The target was shikimate kinase from Salinispora arenicola, an enzyme of the pathway leading to the aromatic amino acids. The binding site was a mostly helical surface, bordered by loops, where hydrophobic patches lay among charged side chains.

Target sequence: MAPVCVLVGPPGSGKTTVGQALAELLGVEFRDTDLDVEATAGKPISEIFIDEGEAHFRALEREAVAAQLASATGVLALGGGAVLAEQTRAALVGHTVVYLSVELPDAVRRVGLGAGRPLLAVNPRATLKHLLDQRRPYYAAVATATVVTDGRTPEQLAVEVAALLAA

Starting minibinder, 64 residues: SLKEKAKDLLRAFRGMSKEEKKEALFEFLDEHPDEFEKVMKEAKTDPEAHEIIEIILLMIKQML

All structures and binding outcomes here were predicted by computer rather than measured, with designs compared by a model's score for the interface.

In the starting design, binder helix 1 lay against target Ser46, Glu47 and Ile50. Helix 2 met target Arg117, Leu120 and Ala121, and helix 3 reached target Leu131. Helix 4 touched both nonpolar target residues (Phe49, Leu120, Leu128, Leu131, Leu132) and charged ones (Asp34, Glu54, Arg58, Arg135). Each variant carried replacements in the binder and was made from the baseline, the best design so far, initially the starting design. Replacements were carried forward only when a variant scored above the baseline.

Variant p.Arg11Glu/p.Lys44Arg scored far below the baseline. In binder helix 1, Glu11 still rested on target Ile50, as arginine had, while at loop position 44 arginine only grazed target Gln134, against which lysine had packed. Binder Glu51 also lost its hydrogen bond to the backbone of target Glu54. Reversing a charge near the acidic target Glu47 may have been costly, although the replacements were not separated.

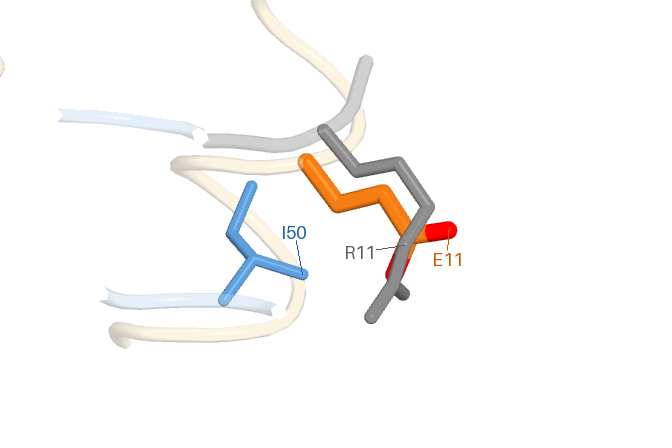
The p.Arg11Glu replacement beside target Ile50, with the old side chain in gray, the new one in orange and the target in blue. The close-ups each come from a single predicted structure, whose polar contacts are dashed; the text counts only contacts that most of the models share.

The pair p.Leu10Ile/p.Leu58Phe was predicted to diminish binding greatly. Binder Leu10, in helix 1, had lain against target Ser46 and Ile50, and binder Leu58, in helix 4, against target Phe49. The variant could not be placed reliably on the target. Altered branching or aromatic bulk may have spoiled the fit to this patch.

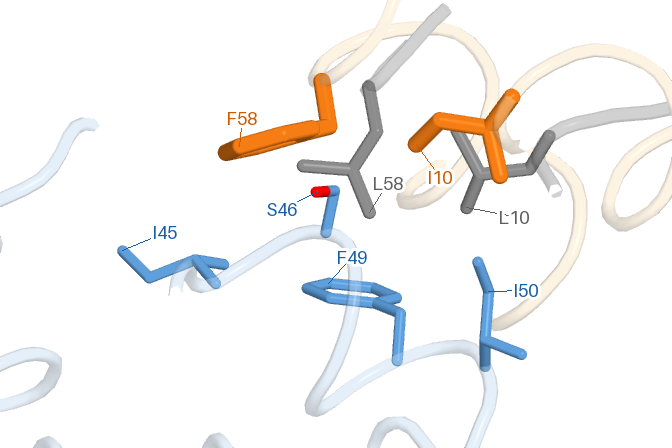
Replacements p.Leu10Ile/p.Leu58Phe with target Ile45, Ser46, Phe49 and Ile50.

By the score, p.Ala43Ser was inferior to the baseline. The alanine, in helix 3, had made no consistent target contact, and serine merely brushed target His130 and Gln134. The binder shifted, gaining contacts with target His130 and Leu131 while helix 2 lost contacts with target Leu120 and Ala121. The added hydroxyl apparently found no partner to compensate for this exchange.

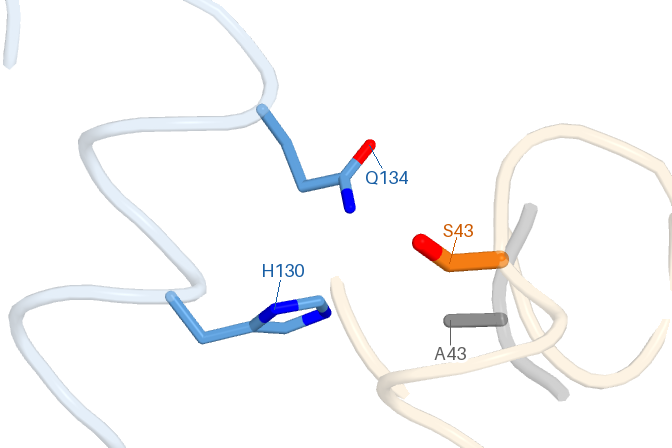
The p.Ala43Ser replacement near target His130 and Gln134.

With p.Glu51Asn, the design scored below the baseline. Binder Glu51, in helix 4, had packed against target Glu54 and hydrogen-bonded to its backbone despite their like charges. The shorter asparagine hardly reached that residue, and the binder moved. Keeping this contact seemed to matter more than relieving the repulsion.

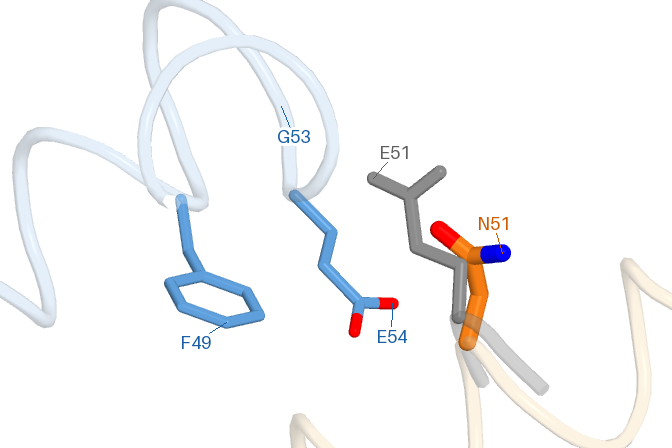
The p.Glu51Asn replacement with target Phe49, Gly53 and Glu54.

Variant p.Lys22His/p.Glu51Asp was far inferior by the score. In helix 2, Lys22 had only skimmed target Ala121, whereas histidine settled against target Val111 in a shifted pose. Binder Asp51 stayed near the negative charge of target Glu54 but lost the packing and hydrogen bond. Aspartate plausibly kept the cost of glutamate without its benefit, though histidine may also have contributed.

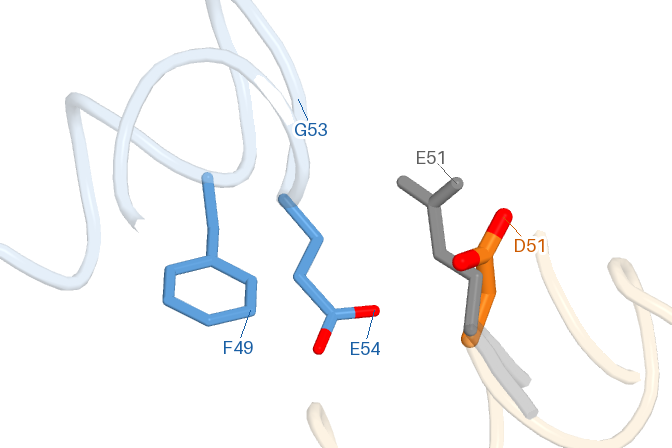
The p.Glu51Asp replacement with target Phe49, Gly53 and Glu54.

Predicted binding was sharply diminished by p.Lys44Asn/p.Leu58Gly. The original side chains had contacted target Gln134 and Phe49, respectively, and no dependable arrangement of the complex emerged without them. Glycine removes a hydrophobic side chain and tends to destabilize helices, so either effect on helix 4 could have mattered, as could the loop replacement.

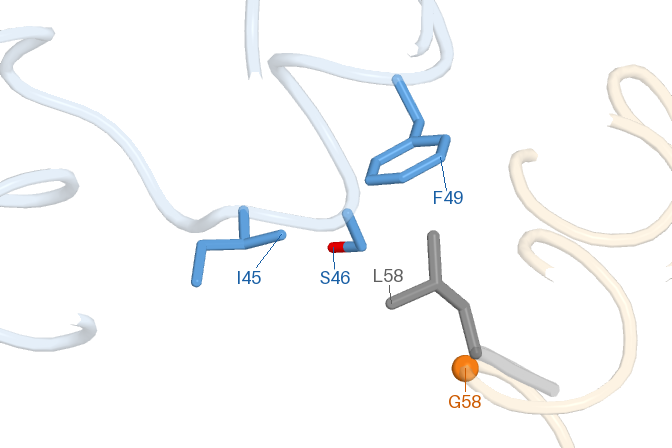
The p.Leu58Gly replacement with target Ile45, Ser46 and Phe49.

The single replacement p.Leu10Val scored below the baseline. Valine kept the contacts of leucine with target Ser46 and Ile50, but the binder resettled and its Glu51 lost both packing and hydrogen bonding with target Glu54. A shorter, beta-branched side chain may have preserved the local contact at the expense of fit elsewhere.

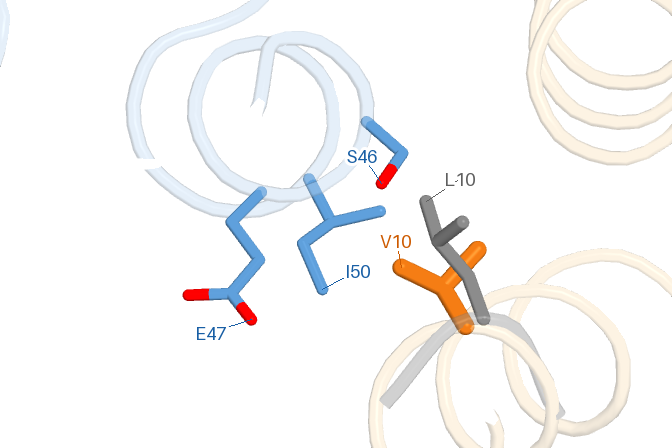
The p.Leu10Val replacement with target Ser46, Glu47 and Ile50, the old binder superimposed on the new pose.

At the binder's C terminus, p.Leu64Trp was inferior by the score. Leucine had lightly touched target Gly12, Pro124, Arg125 and Leu128, while tryptophan packed against target Arg125. The pose changed, and helix 2 lost contacts with target Leu120 and Ala121, which may have outweighed the new contact made by the ring.

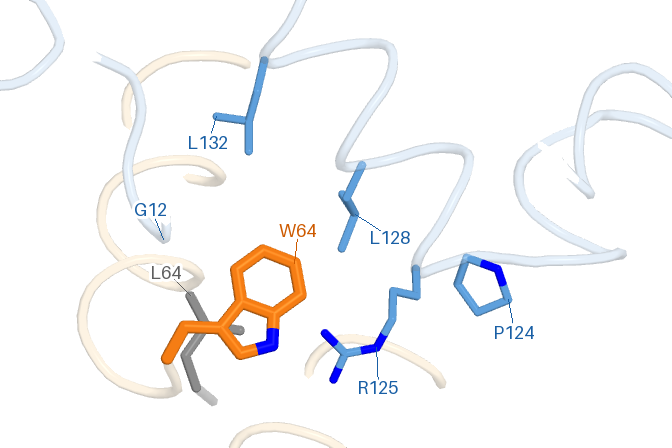
The p.Leu64Trp replacement among target Gly12, Pro124, Arg125, Leu128 and Leu132.

Variant p.Arg11Leu scored far below the baseline. Leucine lay against target Ile50 as arginine had, but the binder shifted, separating its Leu29 from target Leu120 and its Leu57 from target Leu132. The local contact did not explain so large a drop. Together with the earlier glutamate variant, the result suggested a role for positive charge, although Arg11 had shown no salt bridge to the target.

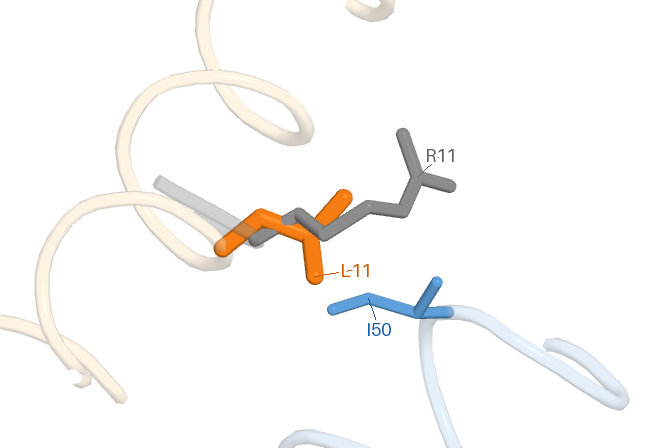
The p.Arg11Leu replacement beside target Ile50.

Replacement p.Glu51Phe was predicted to diminish binding. The ring packed against target Phe49 and Glu54 but could not reproduce the hydrogen bond from the glutamate side chain. As the binder moved, it gained contacts with target Ile45, Pro124 and Leu131 and lost others with target Leu120, Ala121 and Leu132. Extra nonpolar surface appeared to be an inadequate substitute for glutamate here.

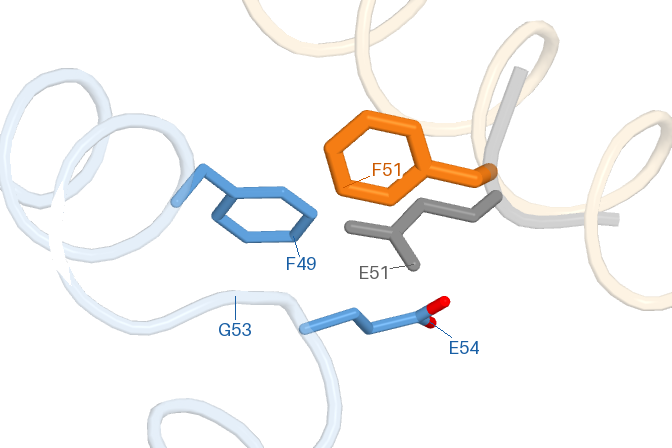
The p.Glu51Phe replacement with target Phe49, Gly53 and Glu54.

Near the end of helix 4, p.Met63Glu scored below the baseline. Methionine had made glancing contact with target Pro124, and glutamate found no lasting partner. Helix 2 again gave up contacts with target Leu120 and Ala121 as the pose changed. The sparse contacts at position 63 offered little explanation.

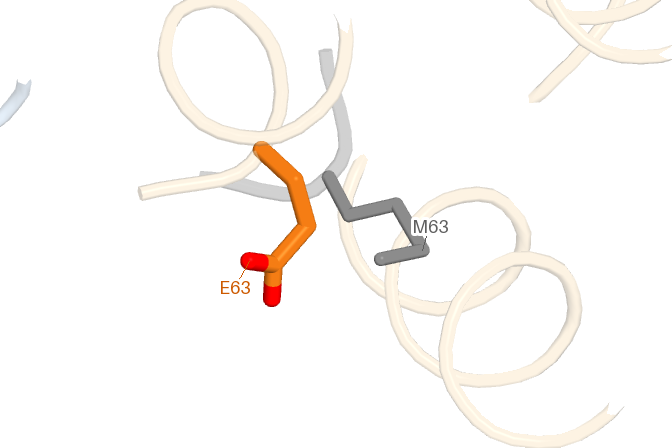
The p.Met63Glu replacement, with no target residue close enough to be drawn.

By the score, p.Leu29Lys was greatly inferior. Binder Leu29, in helix 2, had formed a hydrophobic contact with target Leu120, and the lysine variant had no trustworthy pose. A charge in this nonpolar setting probably disturbed the interface, the packing of the binder's own helices, or both.

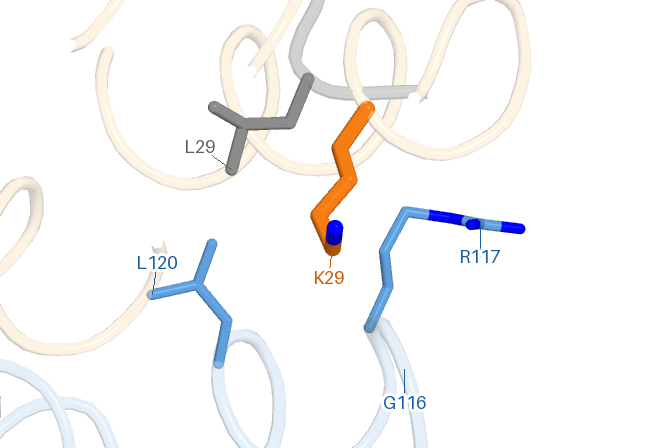
The p.Leu29Lys replacement with target Gly116, Arg117 and Leu120, the variant superimposed on the earlier pose.

The combination p.Lys7Ala/p.Glu51Val scored far below the baseline. Binder Lys7, in helix 1, had grazed target Phe49 and Ile50, and binder Glu51 had bonded to the backbone of target Glu54. The variant's placement was too uncertain to assign contacts. Valine cannot form a side-chain hydrogen bond, consistent with the other losses at position 51, but its share of the decline was unresolved.

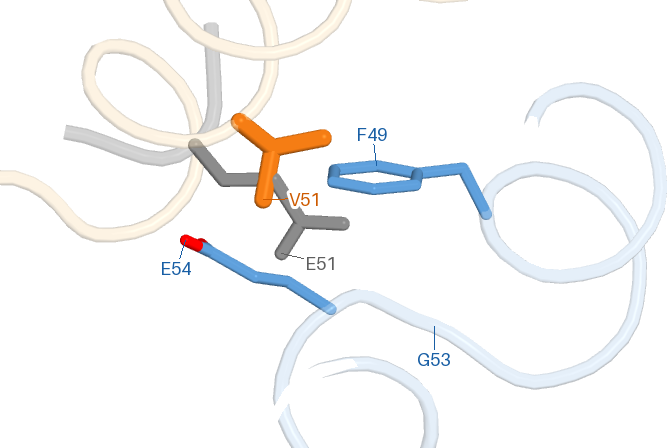
The p.Glu51Val replacement with target Phe49, Gly53 and Glu54.

Variant p.Lys7Gln/p.Arg11Gln was predicted to diminish binding severely. Binder Gln7 lost the light target contacts of lysine, whereas Gln11 remained against target Ile50. In the altered pose, binder Glu51 lost its hydrogen bond and packing with target Glu54. Both replacements removed positive charge from helix 1, again suggesting that charge mattered opposite this acidic part of the target.

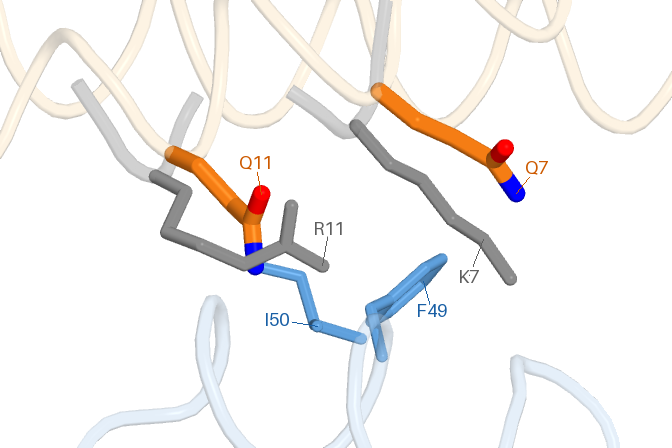
Replacements p.Lys7Gln/p.Arg11Gln with target Phe49 and Ile50.

In helix 2, p.Asp30Leu was inferior to the baseline by the score. Aspartate had formed a salt bridge with target Arg117, while leucine only just reached target Ala121. With no other contacts changed, the loss of the charge pair was the simplest interpretation.

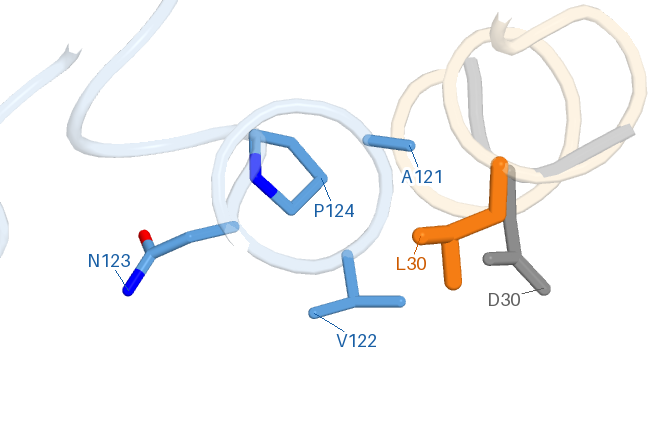
The p.Asp30Leu replacement with target Ala121, Val122, Asn123 and Pro124, the old binder superimposed on the new pose.

The p.Lys61Trp variant scored below the baseline. In helix 4, a salt bridge from lysine to target Asp34 gave way to tryptophan packing against target Pro11, Gly12 and Leu128. Binder Met40 also parted from target Leu131. The broader nonpolar contact apparently did not repay the loss of a partner for the target's carboxylate.

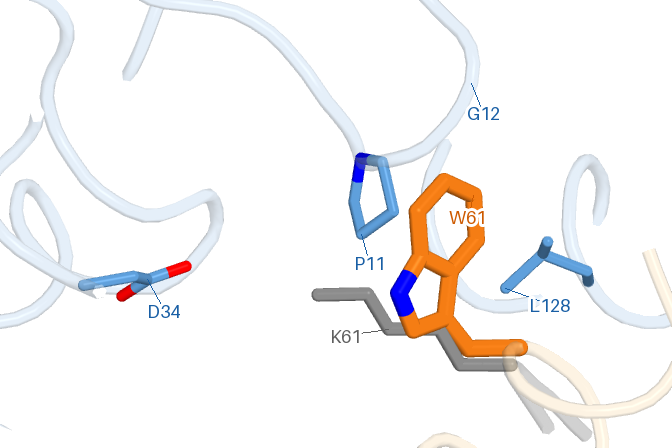
The p.Lys61Trp replacement with target Pro11, Gly12, Asp34 and Leu128.

For p.Arg14Met/p.Leu29Ala, the score fell far below the baseline. Binder Arg14, in helix 1, had formed a salt bridge with target Glu47, and binder Leu29 had leaned on target Leu120. No reliable complex was obtained. Methionine cannot pair charges and alanine fills much less space than leucine, so either replacement could have been responsible.

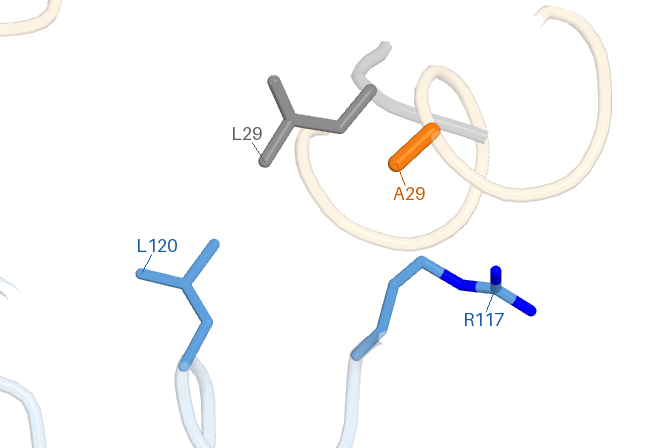
The p.Leu29Ala replacement with target Arg117 and Leu120, the variant superimposed on the earlier pose.

Replacement p.Glu54Ser was predicted to boost binding, and the variant became the baseline. Binder Glu54, in helix 4, had formed salt bridges with target Arg58 and Arg135 but had also pressed against the like-charged target Glu54. Serine hydrogen-bonded to each of these residues and kept the contact with target Phe49. As the pose adjusted, binder Ile55 met target Phe49, binder Met40 met target His130, and the backbone of binder Glu51 bonded to target Glu54, although binder Leu29 left target Leu120. A small, neutral hydroxyl, able to donate and accept hydrogen bonds, probably suited this cluster of mixed charges better than a carboxylate.

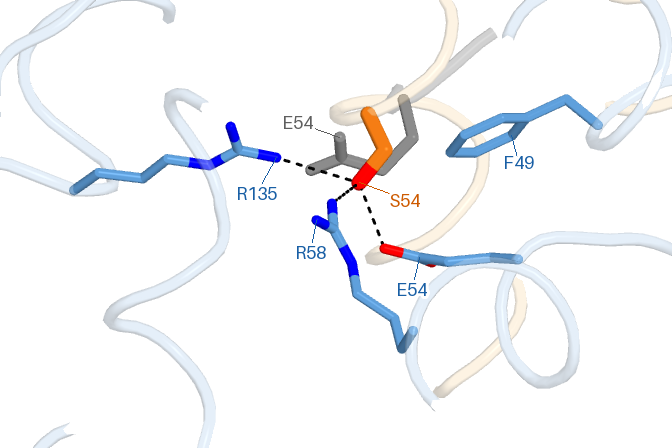
The p.Glu54Ser replacement with target Phe49, Glu54, Arg58 and Arg135.

Added to the Ser54 baseline, p.Lys22Arg/p.His50Ser was superior by the score and was retained. Binder Lys22 had been brushing target Val111 and Leu113, whereas arginine packed against target Arg110 despite their shared charge. In helix 4, Ser50 made only faint contact with target Glu54, to which histidine had hydrogen-bonded. Binder Phe26, Leu29 and Leu64 gained contacts with target Val111, Leu128 and Ala107, respectively, while binder Ile56 lost target Leu131. The added packing may have outweighed the repulsion and the lost bond, but neither replacement could be credited alone.

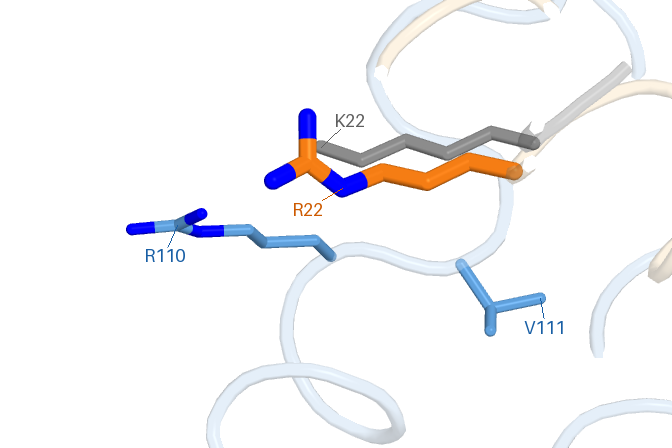
The p.Lys22Arg replacement with target Arg110 and Val111.

The best design overall was p.Lys22Arg/p.His50Ser/p.Glu54Ser. It scored far above the starting design, and its interface was predicted with confidence.

Final sequence: SLKEKAKDLLRAFRGMSKEEKREALFEFLDEHPDEFEKVMKEAKTDPEASEIISIILLMIKQML

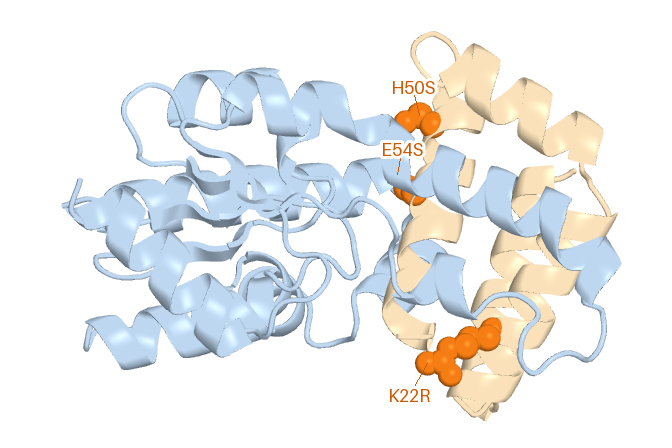
The whole final complex, with the target in pale blue, the binder in pale orange and side chains that differ from the start as orange spheres.

Overall, the predictions favored a binder whose helix 4 combined hydrophobic packing with well-matched polar groups. Binder Ile55 and Leu58 covered target Phe49, while binder Ile53, Leu57 and Ile60 covered the patch formed by target Leu128, Leu131 and Leu132. Among the polar positions, they favored a small hydroxyl side chain at binder position 54, facing target Glu54, Arg58 and Arg135, along with glutamate at 51 and lysine at 61, the latter opposite target Asp34. On helix 1, the preferred residues were Leu10 and Arg11 against target Ile50, with Arg14 paired to target Glu47, though Arg14 was never replaced alone. Nonpolar Phe26, Leu29 and Met40 extended the binder's interface, aspartate was preferred to leucine at 30, and Arg22 and Ser50 were supported only as a pair. The predictions disfavored removing positive charge from helix 1, placing beta-branched residues at 10, introducing a charge at 29, and trading the polar side chains at 30, 51 or 61 for hydrophobic bulk.